Client: The target is a bacterial HEPN domain-containing protein: MKDVVDLEKARLALAAKKAYRNWASKLGESFSSETQLSHLSLSSLVFLAQGKEKSPFYLYDLIMNLLNLGSGFEFNELHSKQKMAVVDRYLFLLDRIRFEYMKRLGWLDRYPGEDFTLVDFVIRFEELAPGLQTKTPLLSRNHPDYEKFSNMGAFEKEEFIRKLIPKALKEMLDKGDSER

The starting minibinder has 65 residues: SSSKKTIIELIMEIIGAINAGDMELAEELAAELKEVAAESPLKDDPTTQRYLKLTYWLVYNAKNR

Here is the predicted structure of the unmutated complex.
């Protein structure tokens, strides 16, 4: 049993190294099967969180490599079910990247799934995503609207957090420029 | 299409429109997605509801950036 587990960990580590190759080239940092969102540099978060232009390719590329579906360049060649699996993971991962950036801004104290690796989000998607997607990030107790937020119902809390995302996108453009 | 596009086809087109910065198209496609989803046999499926919710928020986020 230990030897089977060790071989599986080694296989996952090699698969992750391969799957991250384009991220490493683009973002200029190292990634592994143990990489969590909290380990990403601010500049990497800013790039990955955009959800437009070049950044979606890198999310598709990571997901597709980990699922053994080729590189992100081959997305349009996938069958409908495979495209659905990739898109579902893309939407989930993009949300988590944006929540991590909001946490770095000091707007969130925590978000669901923050202790899982990016590889976990892709490989264990069917196990993890249903439970994580029903939970709302926690607004920081230092945020000016914390008391208002804490008195909201669950639906209103989710809307409040999601309406912060466009503000975070605007802020990351300003912060990213000043930190480069 | 001359017939109805699938929910996943519309989601992919919406993502593509957002990526290209074509928000007018993205919003038009989101309206079509609402119509297709309302008539889908999958309209009450929890996974489908999750896709729809996330996609509508994706459009909102891109529009209000």
């Amino acid at each position: 049993m230990k030897d089977v587990v060790d071989l599986e960990k080694a296989r996952l580590a090699l698969a992750a190294k391969k799957a991250y190759r384009n991220w490493a080239s683009k973002l200029g940092e190292s990634f592994s099967s143990e990489t969590q969102l909290s380990h990403l540099s601010l500049s990497s978060l800013v790039f990955l969180a955009q959800g437009k232009e070049k950044s979606p390719f890198y999310l598709y590329d990571l997901i597709m490599n980990l699922l053994n579906l080729g590189s992100g360049f081959e997305f349009n060649e996938l069958h409908s079910k495979q495209k659905m699996a990739v898109v579902d993971r893309y939407l989930f991962l993009l949300d988590r990247i944006r929540f991590e950036y909001m946490k770095r801004l000091g707007w969130l104290d925590r978000y669901p799934g923050e202790d899982f690796t990016l590889v976990d989000f892709v490989i264990r998607f069917e196990e993890l995503a249903p439970g994580l997607q029903t939970k709302t990030p926690l607004l920081s107790r230092n945020h000016p609207d914390y008391e208002k937020f804490s008195n909201m119902g669950a639906f209103e809390k989710e809307e409040f957090i999601r309406k912060l995302i466009p503000k975070a996108l605007k802020e990351m453009l300003d912060k990213g420029d000043s930190e480069r | 299409s001359s017939s109805k596009k699938t929910i996943i086809e519309l989601i992919m087109e919406i993502i593509g429109a957002i990526n290209a910065g074509d928000m007018e198209l993205a919003e038009e496609l989101a309206a079509e997605l609402k119509e297709v989803a309302a008539e889908s046999p999958l309209k009450d499926d929890p996974t489908t509801q999750r896709y729809l919710k996330l996609t509508y928020w994706l459009v909102y986020n891109a529009k209000n950036r």

Where do they meet?

Consultant: On a mostly helical surface. Binder helix 1 runs from target Met84 to the loop around Glu53, while helix 3 crosses target Asp88, Leu91 and the stretch from Glu158 to Pro166. All structures and outcomes here are computed, not measured.

Client: What do I15M, W57R and N64F do together?

Consultant: Computed binding goes down sharply. Originally, binder Ile15 touches target Tyr90, Trp57 lies against target Glu159, Arg162 and Lys163, and Asn64 meets target Pro166. The new design cannot be placed reliably, so no single replacement can be blamed.

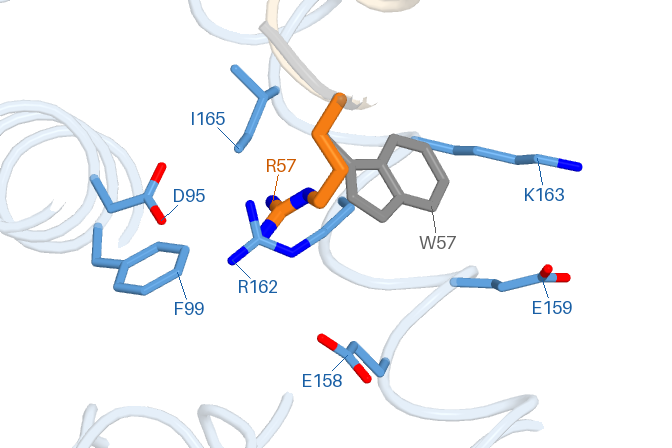
W57R overlaid on the earlier pose, with the old side chain gray, the new one orange, and target residues including Glu159, Arg162 and Lys163 blue. Only one of the repeated predictions is pictured each time, with dashes for its possible hydrogen bonds; the text counts only contacts that most of the models share.

Client: And K53M, Y60F and N61Y?

Consultant: This design is predicted to bind far worse. Binder Lys53 gives up its salt bridge to target Glu158, and the side chains touching target Lys163, Ile165 and Pro166 also change. With no dependable pose, the cause stays open.

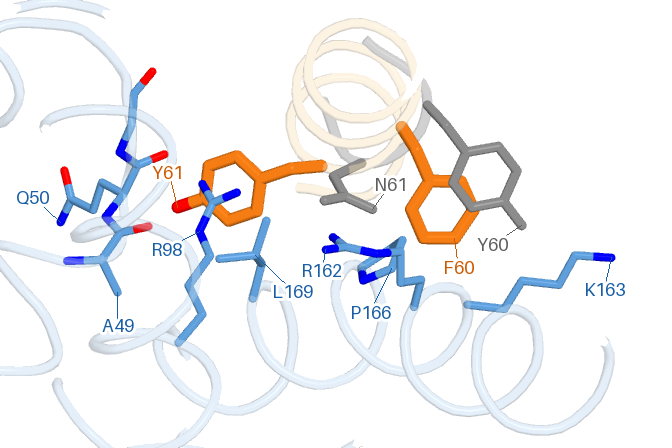
N61Y and Y60F overlaid on the earlier pose, near target Arg98, Lys163 and Pro166.

Client: What about I8E?

Consultant: Predicted affinity increases greatly, making this the template, the design that further replacements build on. Both side chains rest against target Met84, so the contacts do not explain the gain.

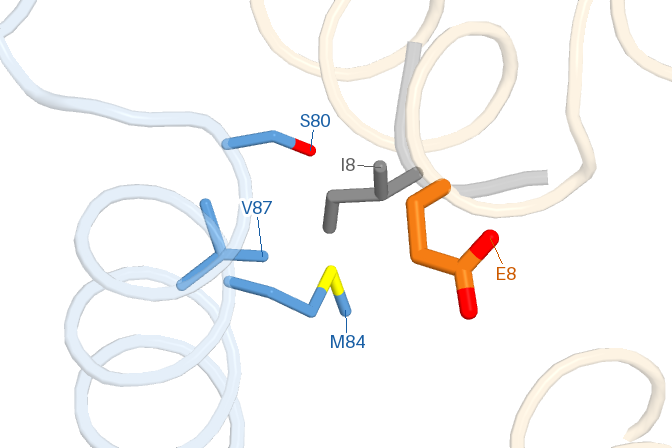
I8E beside target Ser80, Met84 and Val87.

Client: How does L58D fare?

Consultant: It is predicted to bind worse and is set aside. Leucine's contact with target Leu91 gives way to a salt bridge with Arg98, but the new charge sits near target Asp95, which may repel it. Binder Met12 also leaves target Phe75, and binder Asn19 loses a hydrogen bond to target Glu53.

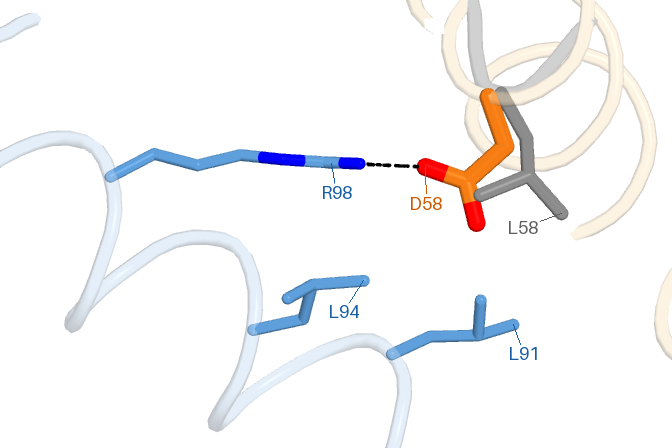
L58D with target Leu91, Leu94 and Arg98.

Client: What happens with I18F?

Consultant: Computed binding goes down a long way. Binder Ile18 only grazes target Gly51 and Lys52, and phenylalanine finds no lasting partner. Its bulk may shift helix 1, since binder Ile15 moves from target Tyr90 to Val87 and binder Asn19 loses a hydrogen bond to target Glu53.

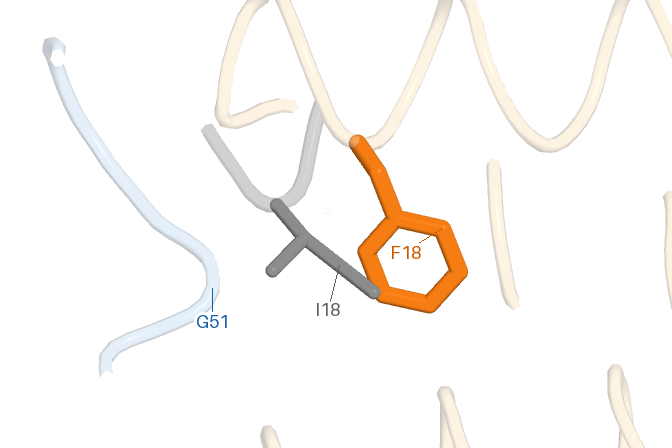
I18F near target Gly51.

Client: Suppose M12I, N19I and L58D come together?

Consultant: Predicted affinity increases, and all three enter the template. Binder Ile12 keeps target Phe75 and Lys83, exchanging Val87 for Met84. Binder Ile19 loses asparagine's side-chain hydrogen bond to target Glu53 but keeps the backbone one, and settles against target Pro56 and Tyr60, which suit a nonpolar group. Binder Asp58 pairs with target Arg98 while still touching Leu91. Since L58D alone is unfavorable, the gain probably involves the helix 1 replacements.

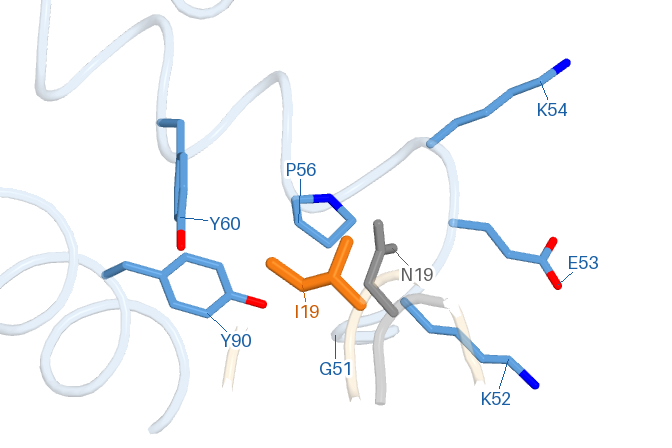
N19I among target Glu53, Pro56 and Tyr60.

Client: Does N61F change anything?

Consultant: Computed binding stays about level, so binder Asn61 remains. The ring reaches beyond target Ile165 to Arg98, Pro166 and Leu169, but binder Arg65 loses its own contact with Leu169, perhaps offsetting that.

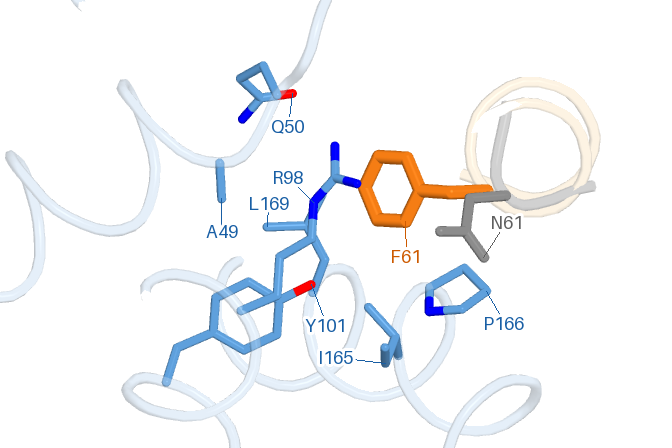
N61F with target Arg98, Ile165, Pro166 and Leu169.

Client: And I19L?

Consultant: Predicted affinity decreases steeply. Leucine still touches target Pro56 and Tyr60, but the backbone hydrogen bond with Glu53 is gone. Its different branching may hold the binder's backbone away from that loop.

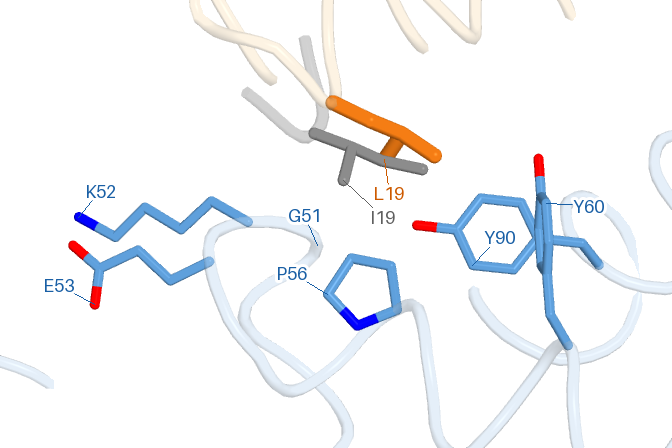
I19L beside target Glu53, Pro56 and Tyr60.

Client: What about I19E?

Consultant: That design is predicted to bind worse, so Ile19 stays. Glutamate keeps isoleucine's contacts and adds a hydrogen bond to target Tyr60, while binder Ile15 loses target Val87. Placing a charge against those rings may cost more than the bond repays.

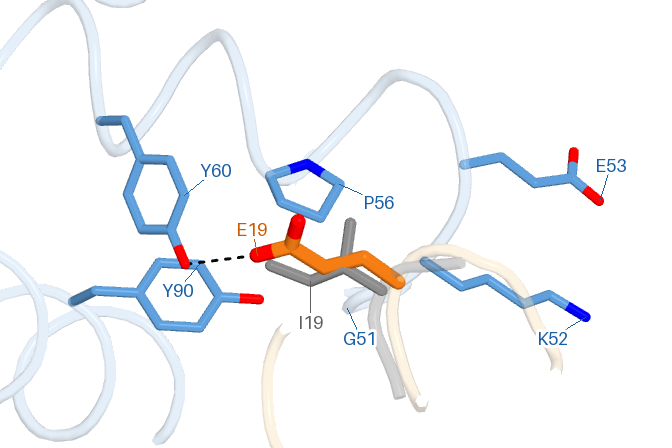
I19E beside target Glu53, Pro56 and Tyr60.

Client: How does Y51R do?

Consultant: Computed binding goes up, and this becomes the template. Like tyrosine, arginine lies along target Met84, but it also forms a salt bridge with Asp88, the likely source of the gain. Binder Arg50 gives up that aspartate for target Pro130, and binder Leu54 reaches target Gln133.

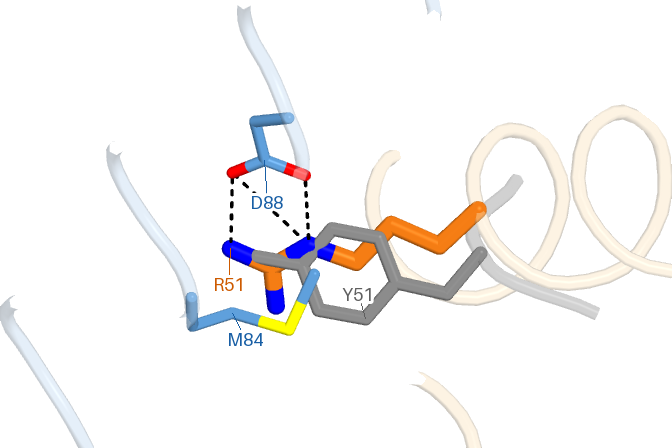
Y51R with target Met84 and Asp88.

Client: What does L54V do?

Consultant: Predicted affinity hardly moves, and the template keeps Leu54. The shorter valine loses target Gln133 but retains Leu91, suggesting the extra reach is dispensable.

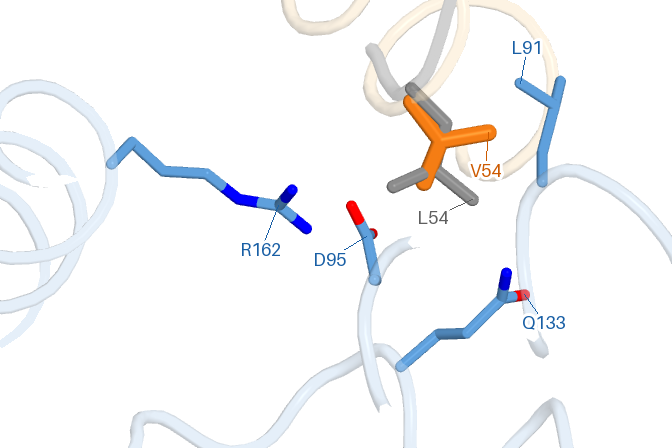
L54V near target Leu91 and Gln133.

Client: And R50M, N61D and R65L together?

Consultant: They are predicted to bind about as well as the template, which stands. Binder Met50 trades target Pro130 for Phe125, Ala129 and Gln133. Binder Asp61 bridges to target Arg98 but approaches the negative Asp95. Binder Leu65 removes a positive charge near target Lys52 and Arg98, along with a hydrogen bond to Gln50. These effects may cancel.

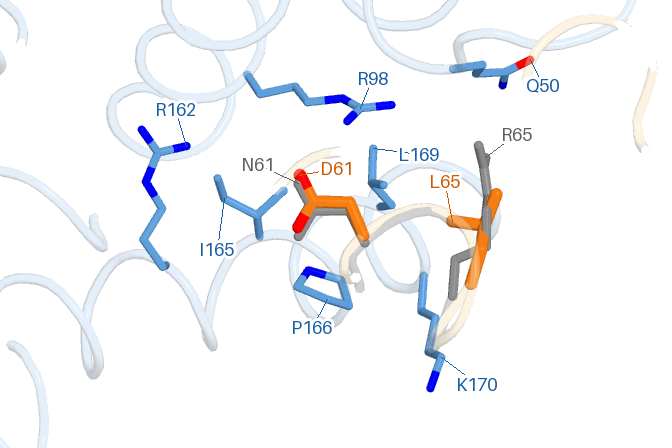
R65L and N61D among target Gln50, Arg98, Ile165 and Leu169.

Client: What comes of E8H, I19T and T55D?

Consultant: Computed binding goes down drastically, and no trustworthy pose emerges. In the template, Glu8 meets target Met84, Ile19 covers target Pro56 and Tyr60, and Thr55 skims target Leu91. A smaller residue at 19 or a charge near that leucine could hurt, but the replacements cannot be separated.

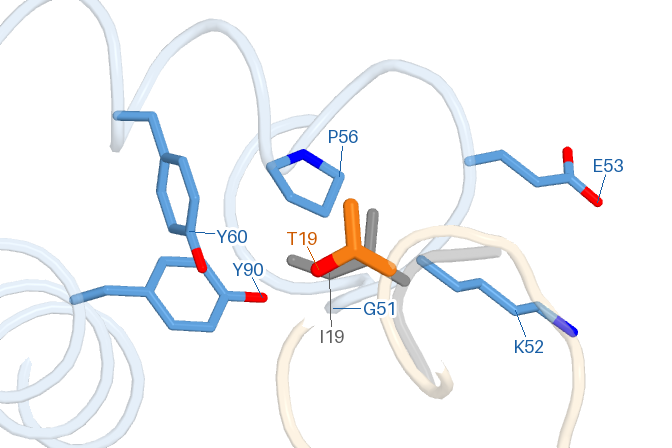
I19T overlaid on the earlier pose, near target Glu53, Pro56 and Tyr60.

Client: How about I12L?

Consultant: Predicted affinity is essentially unchanged, so Ile12 stays. Leucine keeps target Lys83 and Met84 and adds Ser80 and Val87, while binder Lys53 and Leu54 lose contacts with target Gln133.

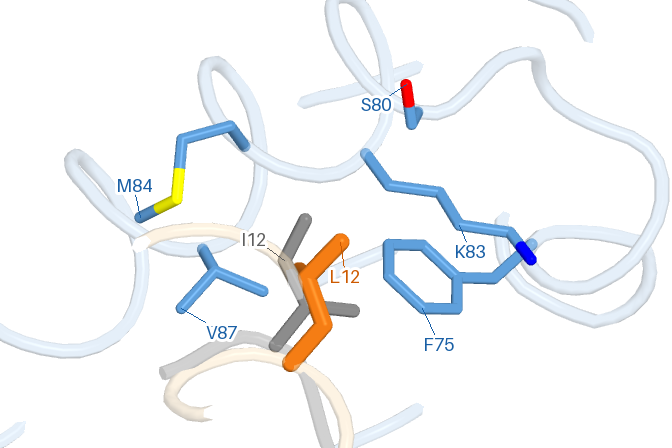
I12L with target Ser80, Lys83, Met84 and Val87.

Client: And E9N, I12Q and W57K?

Consultant: The design is predicted to bind much worse. Binder position 9 still only brushes target Ser80, to which Gln12 now hydrogen-bonds. Binder Lys57 loses tryptophan's contacts with target Glu159 and Lys163 and puts a positive charge beside Arg162. That is a plausible cause, though it is not isolated.

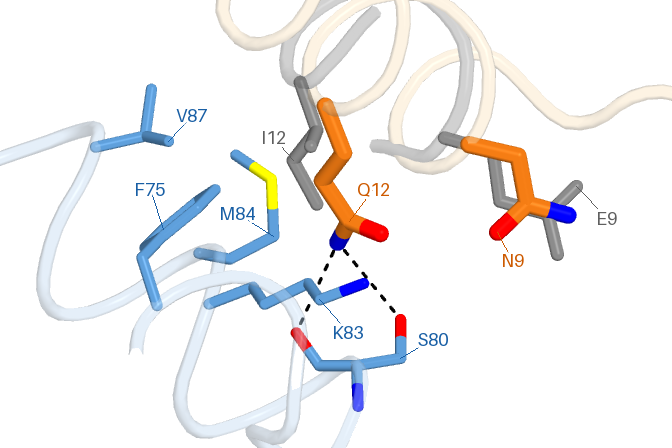
I12Q and E9N near target Ser80, Lys83 and Met84.

Client: What about I12N alone?

Consultant: Computed binding holds roughly steady, leaving the template as it is. Isoleucine sits against target Lys83 and Met84, whereas asparagine scarcely reaches Lys83 and Val87, so close packing here seems optional.

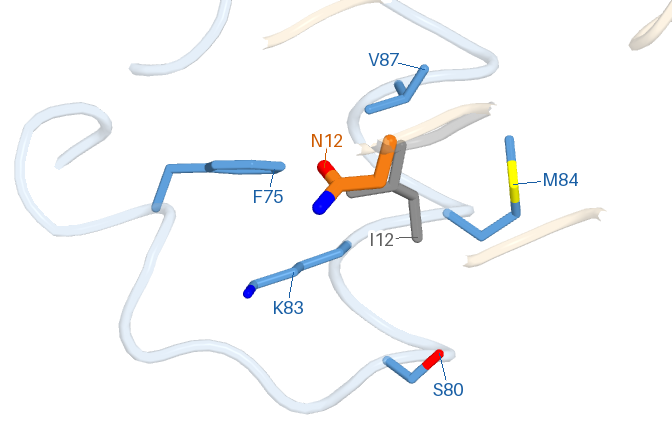
I12N with target Lys83, Met84 and Val87.

Client: What does R65H do?

Consultant: It makes little difference to predicted affinity and is not kept. Histidine touches target Pro166 and Leu169, losing arginine's hydrogen bond to the Gln50 backbone but also its possible repulsion from target Lys52 and Arg98.

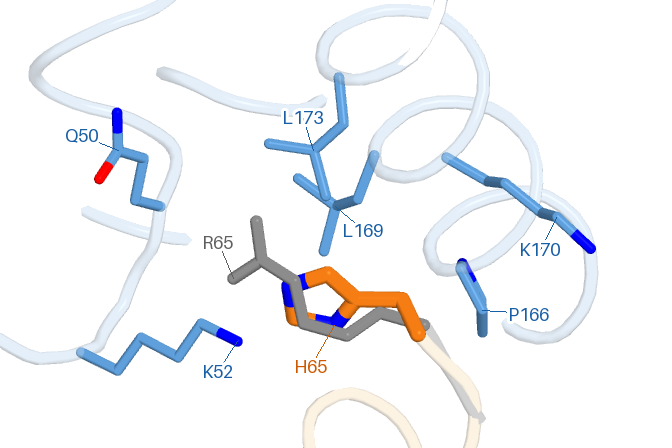
R65H near target Gln50, Lys52, Pro166 and Leu169.

Client: Which design comes out best overall?

Consultant: The one carrying I8E, M12I, N19I, Y51R and L58D, predicted to bind far better than the start: SSSKKTIEELIIEIIGAIIAGDMELAEELAAELKEVAAESPLKDDPTTQRRLKLTYWDVYNAKNR

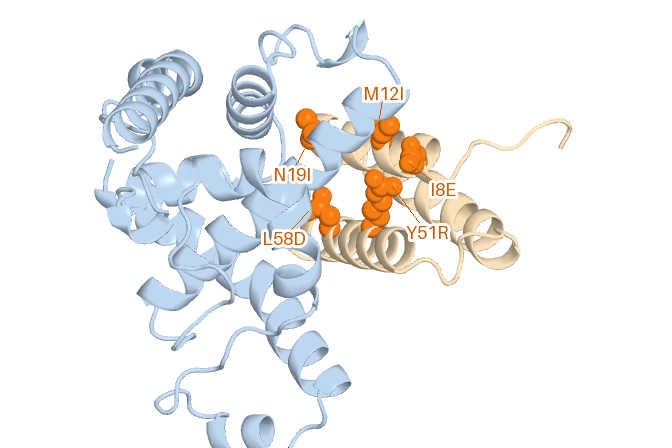
The final complex, with the target pale blue, the binder pale orange and the changed side chains as orange spheres.

Client: So what does this target want from a binder?

Consultant: On helix 1, the predictions favor glutamate over isoleucine at 8, beside target Met84, and isoleucine at 19, against target Pro56 and Tyr60 with its backbone bonded to Glu53. Between them, binder Ile15 covers the hydrophobic patch of target Val87, Tyr90 and Leu91.

On helix 3, they favor arginine at 51, opposite target Asp88. Binder Trp57, lying across target Arg162, and Lys53, paired with target Glu158, seem worth keeping, though neither is replaced alone. Aspartate at 58 reaches target Arg98 but is favored only as part of a combination.

Binder positions 12, 50, 54, 61 and 65 tolerate some variation, and added contacts there need not raise predicted affinity. The predictions argue against phenylalanine at 18, leucine or glutamate at 19 and, less certainly, a positive charge at 57.